Client: The site on my target, a bacterial YCII-related domain-containing protein, includes a tryptophan that meets another tryptophan on my 86-residue minibinder.

The target is: MKYVLMFVDTEEYAKELEALSPAELEDVYQRVNQWFIDHAAKIRNSGSKLQGASSATTVRLDGPEPVTTDGPFMEGKEVISGFTEIEVENLDEALRMVKTWPACPVVEIRPVES

The starting binder is: SDLLDARARGFAWGFSMALDVAQRRLQRDAEDGDARRALRLLEKTVEAFARGDSRQIRRYFRKLKRLLKRSKNPKLRRQYLFIRRL

Structure prediction before any mutation:
Amino acid sequence: MKYVLMFVDTEEYAKELEALSPAELEDVYQRVNQWFIDHAAKIRNSGSKLQGASSATTVRLDGPEPVTTDGPFMEGKEVISGFTEIEVENLDEALRMVKTWPACPVVEIRPVES
Amino acid sequence: SDLLDARARGFAWGFSMALDVAQRRLQRDAEDGDARRALRLLEKTVEAFARGDSRQIRRYFRKLKRLLKRSKNPKLRRQYLFIRRL
Repeated sequence: MKYVLMFVDTEEYAKELEALSPAELEDVYQRVNQWFIDHAAKIRNSGSKLQGASSATTVRLDGPEPVTTDGPFMEGKEVISGFTEIEVENLDEALRMVKTWPACPVVEIRPVES
Repeated sequence: SDLLDARARGFAWGFSMALDVAQRRLQRDAEDGDARRALRLLEKTVEAFARGDSRQIRRYFRKLKRLLKRSKNPKLRRQYLFIRRL
């Protein structure tokens, strides 16, 4: 079964990272690297960390003409900061994998339509 | 996705996290001339990273590190410690 993992940052988490020492911050991204290595067989398609929400462009197509705006499609302090596709047996396996994620505080697991 | 691909993805993710933290710290000191120069170099590094231009990533990131290491502002010299090993 295929799922998309959507990684979500918050302002609180961003502030926590800013408060870390150099050694502590290095430990965070070493654990992120190790997480990708540990689950390499389950990860499909290159996942990407995204640039901040301020770099987003949104196009709305629900009116008579396309409307383009600067910024993300949703307001708020929670922002999508990355994504990856996984292939696992079931949701329980996806949950076990995601519960070991060492970074951003929120991960949404979304099944992919087949 | 083999082990080599997984190492590349993990490194890229961690590098991007480090750049995000660096940007936020530098923006807090944006009145400092060295901080503004560092933010411009950081922006160029991020643009090169988005293009996958590894030569330009290394070029701008090296300039960013050198600027921070040599700054008269101790907050910016400390910022160097967070990125020196990337």

Consultant: That target residue is Trp101, and its partner is binder Trp13 on helix 1, which supplies most of the contacts. Every structure here, and every gain, loss or lack of effect, is an estimate from computation, not a measurement.

Client: Take Leu3Phe + Gly14Ala + Leu81Ala. Leu3 grazes target Ile37, Gly14 grazes target Tyr29, and Leu81 rests on target Pro22.

Consultant: Predicted binding is improved, and this mutant becomes the current lead. Ala14 now sits against Tyr29, while the other two contacts persist. The added methyl may fill a gap and steady the helix, though its share cannot be separated.

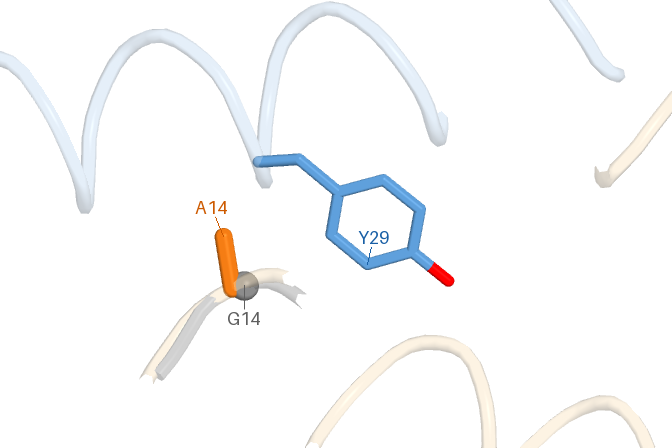
Gly14Ala beside target Tyr29, with the old side chain gray, the new one orange and target residues blue. Throughout, dashed lines are the polar contacts of just the one model drawn; a bond that most other predictions lack is treated as absent in the text.

Client: What about Phe11Tyr + Arg24Val? Phe11 makes a backbone hydrogen bond to target Asn33; Arg24 forms salt bridges with target Glu11 and Glu18.

Consultant: The pair is predicted to destabilize the complex greatly. Tyr11 keeps the hydrogen bond, but Val24 hardly reaches Glu18. Losing the salt bridges is the likely cost.

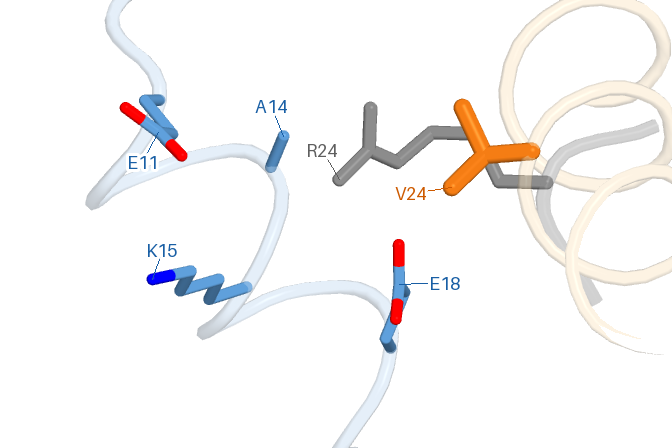
Arg24Val with target Glu11, Ala14, Lys15 and Glu18.

Client: And Phe3Leu + Ala18Val + Asp20Tyr? Phe3 skims target Ile37, Ala18 lies against target Tyr29, and Asp20 pairs with target Lys49.

Consultant: Predicted binding is sharply reduced. Leu3 meets Ile37, Val18 only brushes Tyr29, and Tyr20 trades the salt bridge for contact with target Ala14. I suspect the missing charge, and perhaps valine's poor fit in a helix.

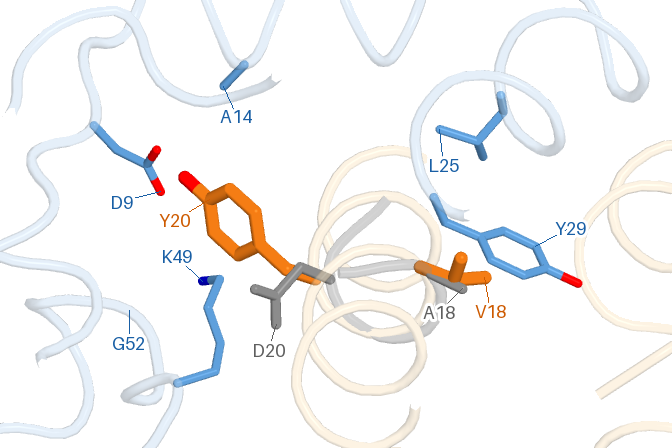
Asp20Tyr and Ala18Val with target Ala14, Leu25, Tyr29 and Lys49.

Client: Consider Phe11Val + Arg25Met. Phe11 has its bond to target Asn33, and Arg25 lies along target Glu18, hydrogen bonding to its backbone.

Consultant: Predicted binding is essentially unchanged, so the current lead stays. Val11 retains the backbone bond, which needs no ring. Met25 still leans on Glu18, suggesting that Arg25's hydrogen bond is dispensable.

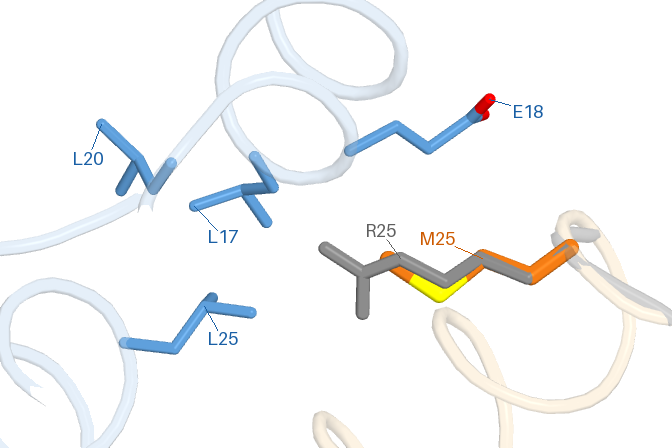
Arg25Met with target Leu17, Glu18, Leu20 and Leu25.

Client: How does Ala18Pro + Arg25Tyr + Arg28Glu fare? Ala18 touches target Tyr29, Arg25 bonds to target Glu18, and Arg28 forms a salt bridge with that glutamate.

Consultant: It is predicted to diminish binding severely. No reliable binding arrangement emerges, so the new contacts are unknown. Proline could disrupt helix 1, and Glu28 could repel Glu18.

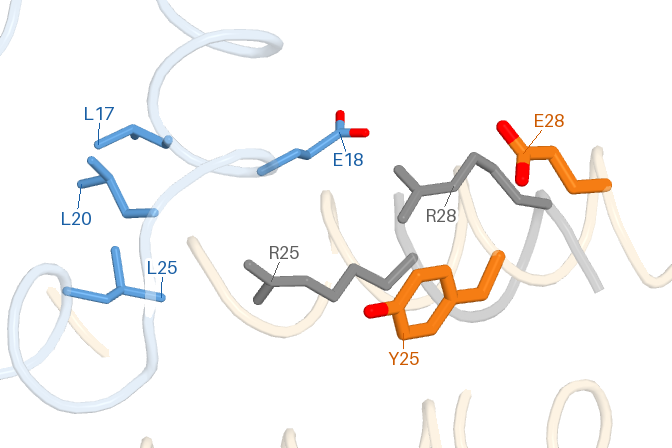
Arg25Tyr and Arg28Glu, laid onto the earlier design's pose, near target Leu17, Glu18 and Leu20.

Client: Suppose we make Arg9Phe + Gly10Ser + Arg25Lys. Arg9 rests on target Phe36, Gly10 grazes target Asn33 and Phe36, and Arg25 bonds to target Glu18's backbone.

Consultant: Predicted binding is greatly reduced. Phe9 and Ser10 add contacts and Lys25 keeps the bond, but binder Arg7 leaves target Ile37 and Phe11 loses its bond to Asn33. Extra bulk may push this stretch of helix out of place.

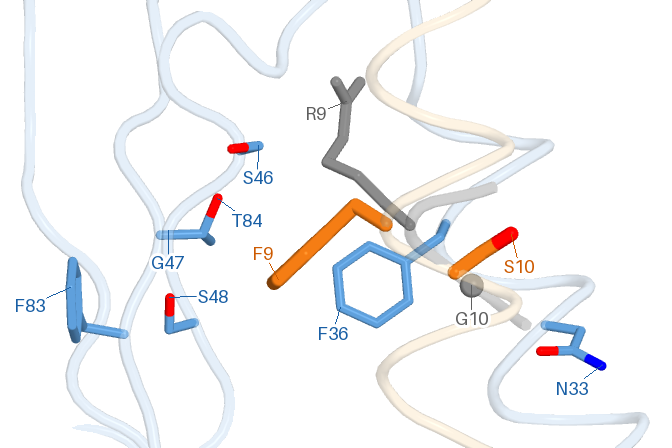
Arg9Phe and Gly10Ser with target Asn33, Phe36, Ser46 and Gly47.

Client: What of Arg25Val + Arg85Gly? Arg25 contacts target Glu18, and Arg85 has a salt bridge to target Glu26.

Consultant: These are predicted to destabilize the complex. Val25 still touches Glu18, while Gly85 has no lasting partner. Since methionine is tolerated at 25, the lost salt bridge or valine's short, branched shape seems the likelier cause.

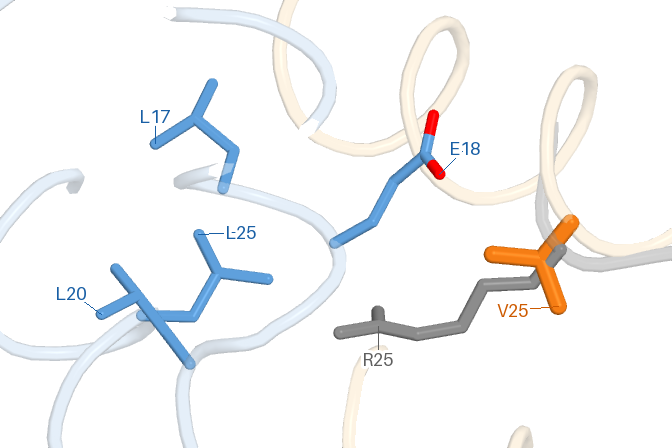
Arg25Val with target Leu17, Glu18, Leu20 and Leu25.

Client: Then Asp20Asn + Val21Asp + Phe82Val? On the target, Asp20 pairs with Lys49, Val21 meets Leu17, and Phe82 covers Ser21 and Pro22.

Consultant: Predicted binding is reduced by a wide margin. Asn20 and Asp21 make only glancing contacts, Val82 touches target Pro22 and Leu25, and binder Arg24 loses target Glu18. Two broken salt bridges and an acid facing nonpolar surface could each contribute.

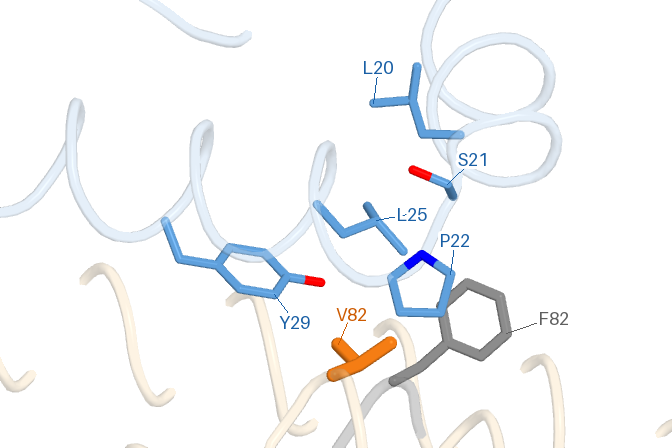
Phe82Val with target Ser21, Pro22 and Leu25.

Client: What happens with Arg7Leu + Ala81Gly? Arg7 lies on target Ile37, and Ala81 on target Pro22.

Consultant: Predicted binding is about the same, and neither mutation is kept. Leu7 holds the Ile37 contact, probably standing in for arginine's hydrocarbon stem. Gly81 scarcely reaches Pro22, so that contact appears minor.

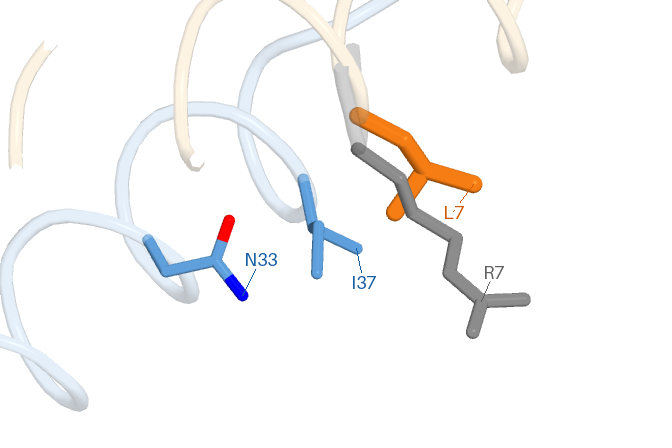
Arg7Leu with target Asn33 and Ile37.

Client: How about Val46Arg + Leu86Met? In the current lead, Val46 has no consistent partner and Leu86 just brushes target Tyr29.

Consultant: The pair is predicted to boost binding and joins the earlier three mutations in the current lead. Arg46 reaches target Gln51, Met86 settles against Tyr29, and binder Ser16 gains a hydrogen bond to target Lys49. Longer, flexible side chains plausibly bridge gaps at the rim.

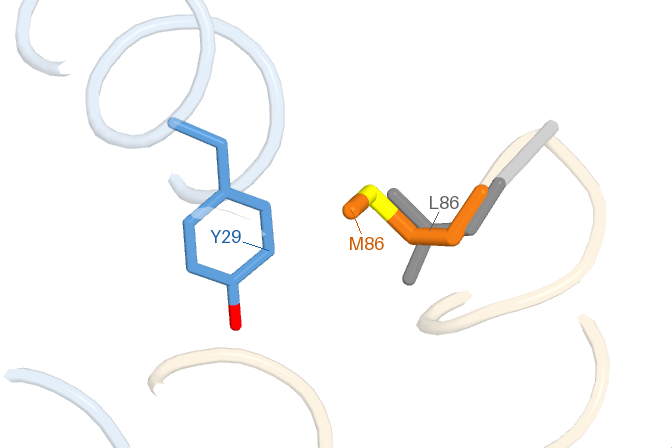
Leu86Met beside target Tyr29.

Client: Take Ala14Asp + Ala81Val. Ala14 sits against target Tyr29, and Ala81 against target Pro22.

Consultant: Predicted binding is reduced. Val81 keeps its contact and Asp14 touches target Tyr29 and Val32, but binder Met17 loses target Val32 and Ala103, and Phe11's hydrogen bond disappears. A carboxylate is probably costly among these largely nonpolar neighbors.

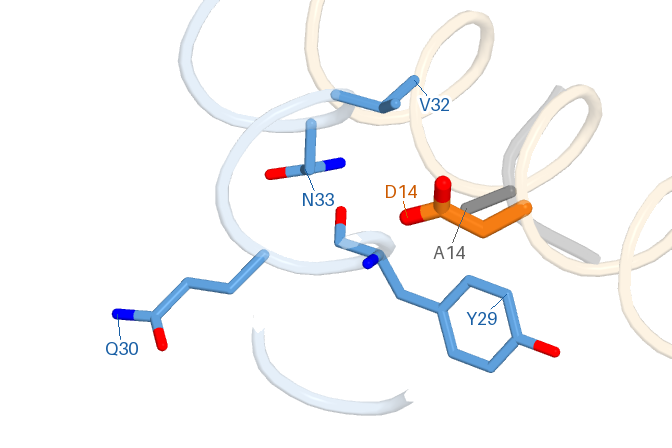
Ala14Asp with target Tyr29, Gln30, Val32 and Asn33.

Client: And Ala6Val + Met17Lys + Phe82Lys? On the target, Ala6 touches Ala40; Met17 touches Tyr29, Val32 and Ala103; and Phe82 covers Ser21, Pro22 and Leu25.

Consultant: This mutant is predicted to destabilize the complex substantially. Val6 adds contacts, Lys17 pairs with target Asp9, and Lys82 bonds to target Glu18's backbone. However, position 17 loses Val32 and Ala103, and binder Arg25 leaves Glu18. The new polar links apparently cannot repay putting charges on hydrophobic patches.

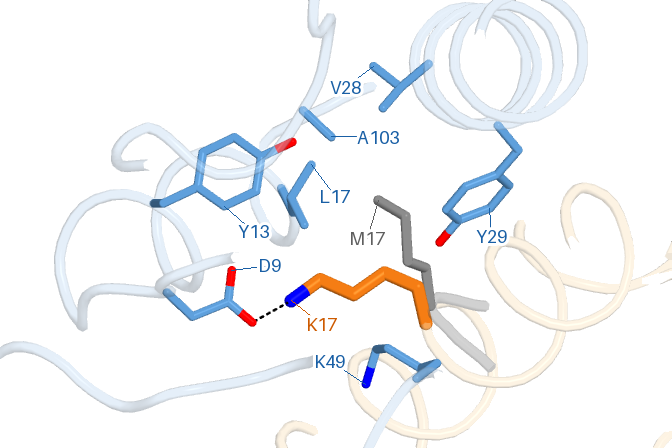
Met17Lys with target Asp9, Leu17, Tyr29, Lys49 and Ala103.

Client: What about Phe3Ile + Phe82Tyr? Phe3 now rests on target Ile37, and Phe82 covers target Ser21, Pro22 and Leu25.

Consultant: Predicted binding is effectively unchanged, so the current lead stands. Ile3 merely grazes Ile37, while Tyr82 keeps all three partners, presumably because the ring is preserved.

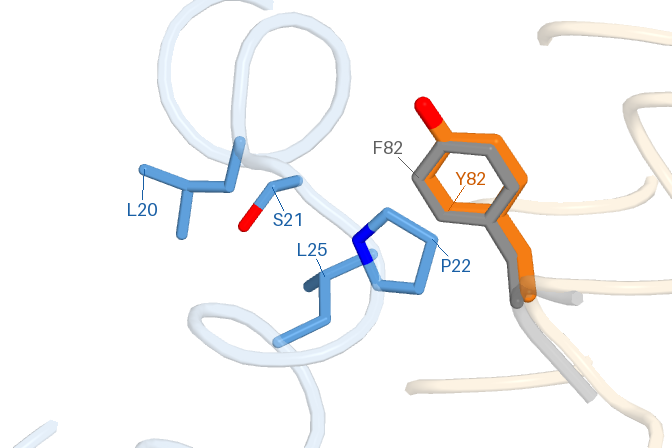
Phe82Tyr with target Leu20, Ser21, Pro22 and Leu25.

Client: Consider Arg9Lys + Ala18Gly + Arg24Glu. Arg9 meets target Phe36, Ala18 meets target Tyr29, and Arg24 bridges target Glu11 and Glu18.

Consultant: Together they are predicted to diminish binding steeply. Lys9 adds hydrogen bonds to the backbone of target Ser46 and Gly47, but Gly18 nearly loses Tyr29 and Glu24 sits close to Glu18. Repulsion replacing attraction is the most obvious suspect.

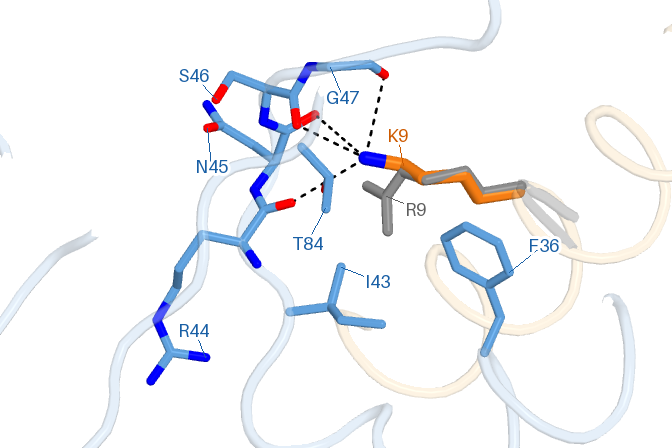
Arg9Lys with target Phe36, Ile43, Ser46 and Gly47.

Client: Suppose we make Phe3Trp + Arg28Trp + Met86Trp. Their present target partners are Ile37, Glu18 through a salt bridge, and Tyr29, respectively.

Consultant: Predicted binding is little changed, and none is adopted. Trp3 skims target Ile37 and Ala40, Trp28 lies against Glu18 and hydrogen bonds to it, and Trp86 stays on Tyr29. These positions seem to accept bulk without profiting from it.

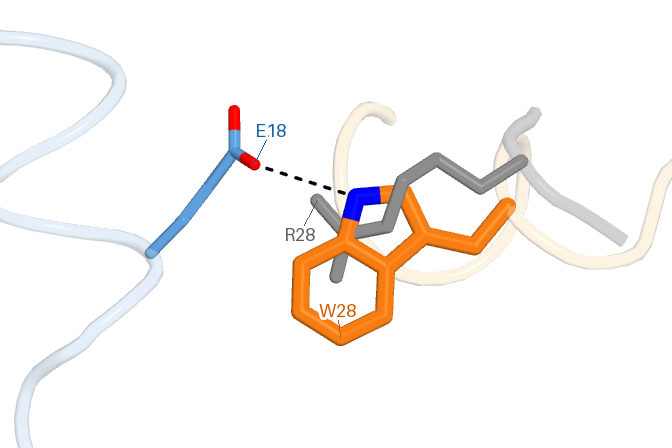
Arg28Trp beside target Glu18.

Client: How does Trp13Tyr + Ala18Met fare? Trp13 nestles among target Phe7, Val32, Phe36, Ser48, Lys49, Gly82 and Trp101; Ala18 touches target Tyr29.

Consultant: Predicted binding is roughly unchanged, leaving the current lead in place. Tyr13 keeps the same partners and Met18 stays on Tyr29, although binder Ser16's hydrogen bond and Met86's contact disappear. Another aromatic ring can apparently fill this pocket.

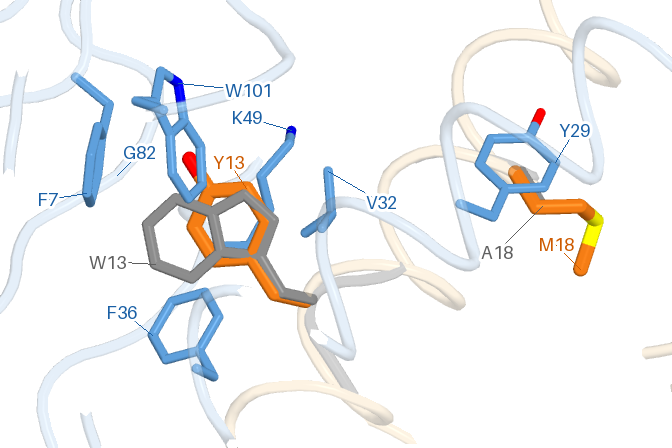
Trp13Tyr and Ala18Met with target Phe7, Tyr29, Val32, Phe36 and Trp101.

Client: And Ala6Trp + Arg9Glu + Ala14Gly? These touch target Ala40, Phe36 and Tyr29, respectively.

Consultant: They are predicted to destabilize the complex heavily. Trp6 and Glu9 gain hydrogen bonds to the target backbone, but Gly14 hardly meets Tyr29, binder Met17 loses target Val32, and Phe82 loses target Leu25. The helix may be reseated at the expense of its hydrophobic fit.

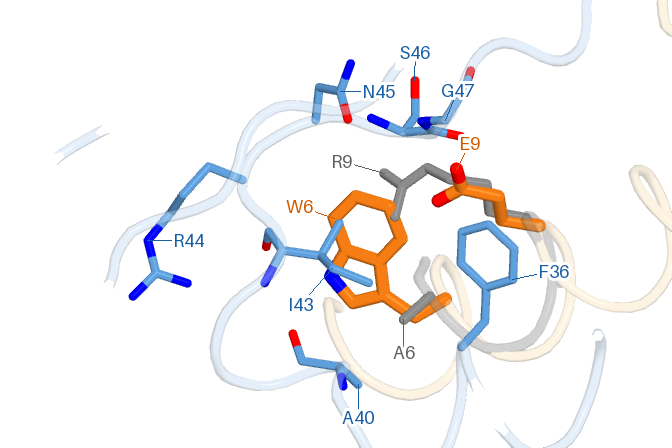
Arg9Glu and Ala6Trp with target Phe36, Ala40, Ile43, Ser46 and Gly47.

Client: What of Asp20Ala + Arg24Gln? Asp20 pairs with target Lys49, and Arg24 with target Glu11 and Glu18.

Consultant: Predicted binding is drastically reduced. Ala20 has no stable contact, and Gln24 only brushes target Ala14 and Glu18. Neutral side chains cannot form those salt bridges, which probably explains the drop.

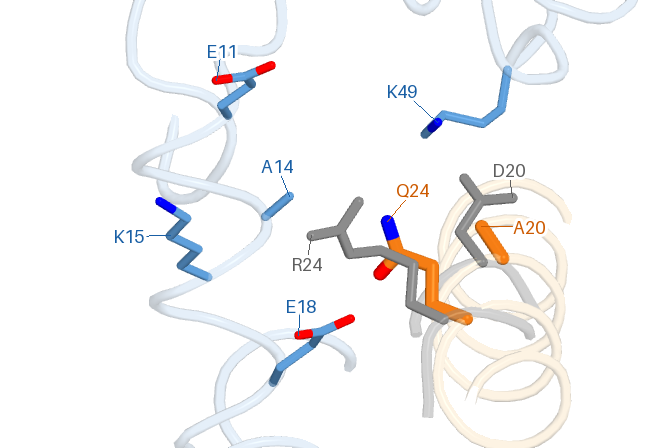
Arg24Gln and Asp20Ala with target Glu11, Glu18 and Lys49.

Client: Take Trp13Leu + Ala18Lys. Trp13 fills the pocket beside target Trp101, and Ala18 lies against target Tyr29.

Consultant: This is predicted to diminish binding greatly. Lys18 keeps the Tyr29 contact, but Leu13 fails to reach target Phe7, Ser48 and Gly82. Leucine likely underfills a pocket that tyrosine can occupy, though the new charge at 18 may also matter.

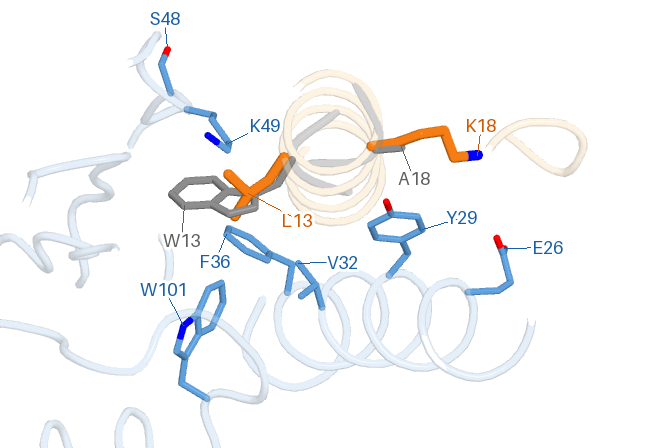
Trp13Leu and Ala18Lys with target Tyr29, Val32, Phe36, Ser48, Lys49 and Trp101.

Client: Which design is best overall?

Consultant: The one carrying Leu3Phe + Gly14Ala + Val46Arg + Leu81Ala + Leu86Met. Its predicted binding is improved over the start, and its interface is modelled with confidence.

Its sequence is: SDFLDARARGFAWAFSMALDVAQRRLQRDAEDGDARRALRLLEKTREAFARGDSRQIRRYFRKLKRLLKRSKNPKLRRQYAFIRRM

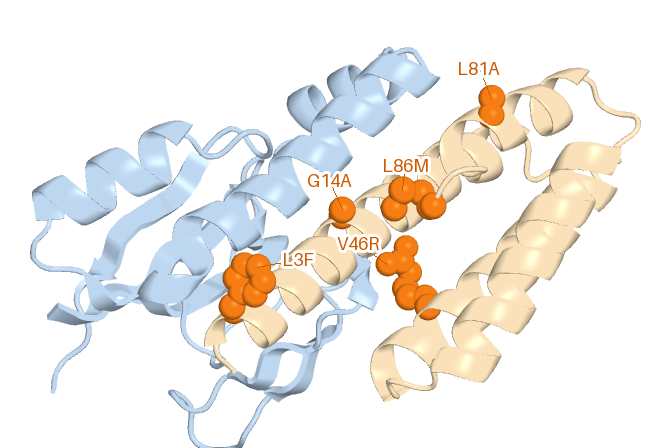
The whole final complex, with the target pale blue, the binder pale orange and side chains that differ from the start as orange spheres.

Client: So what does this target want from a binder?

Consultant: The predictions favor a helix with a hydrophobic center and matched charges alongside, though the mutations come in groups, so individual roles are inferred. Binder position 13 suits tryptophan or tyrosine, filling the pocket at target Phe7, Phe36 and Trp101. Ala14, Met17 and alanine or methionine at 18 cover target Tyr29, while Val21 meets target Leu17 and Leu25. An aromatic ring at 82 covers target Pro22, and Met86 adds to the Tyr29 patch.

Among the binder's charged residues, the predictions favor Asp20 facing target Lys49 and Arg24 facing target Glu11 and Glu18. They also favor keeping Arg9, although the contacts do not explain why. Every mutant altering one of these three has much weaker predicted binding. Arg85 near target Glu26 and Arg46 near target Gln51 may help, whereas positions 3, 7, 11, 25 and 28 accept some substitutions.

They disfavor charges on the hydrophobic face, acids near target Glu18, proline within helix 1, leucine in the aromatic pocket, and new contacts gained at the cost of the central fit.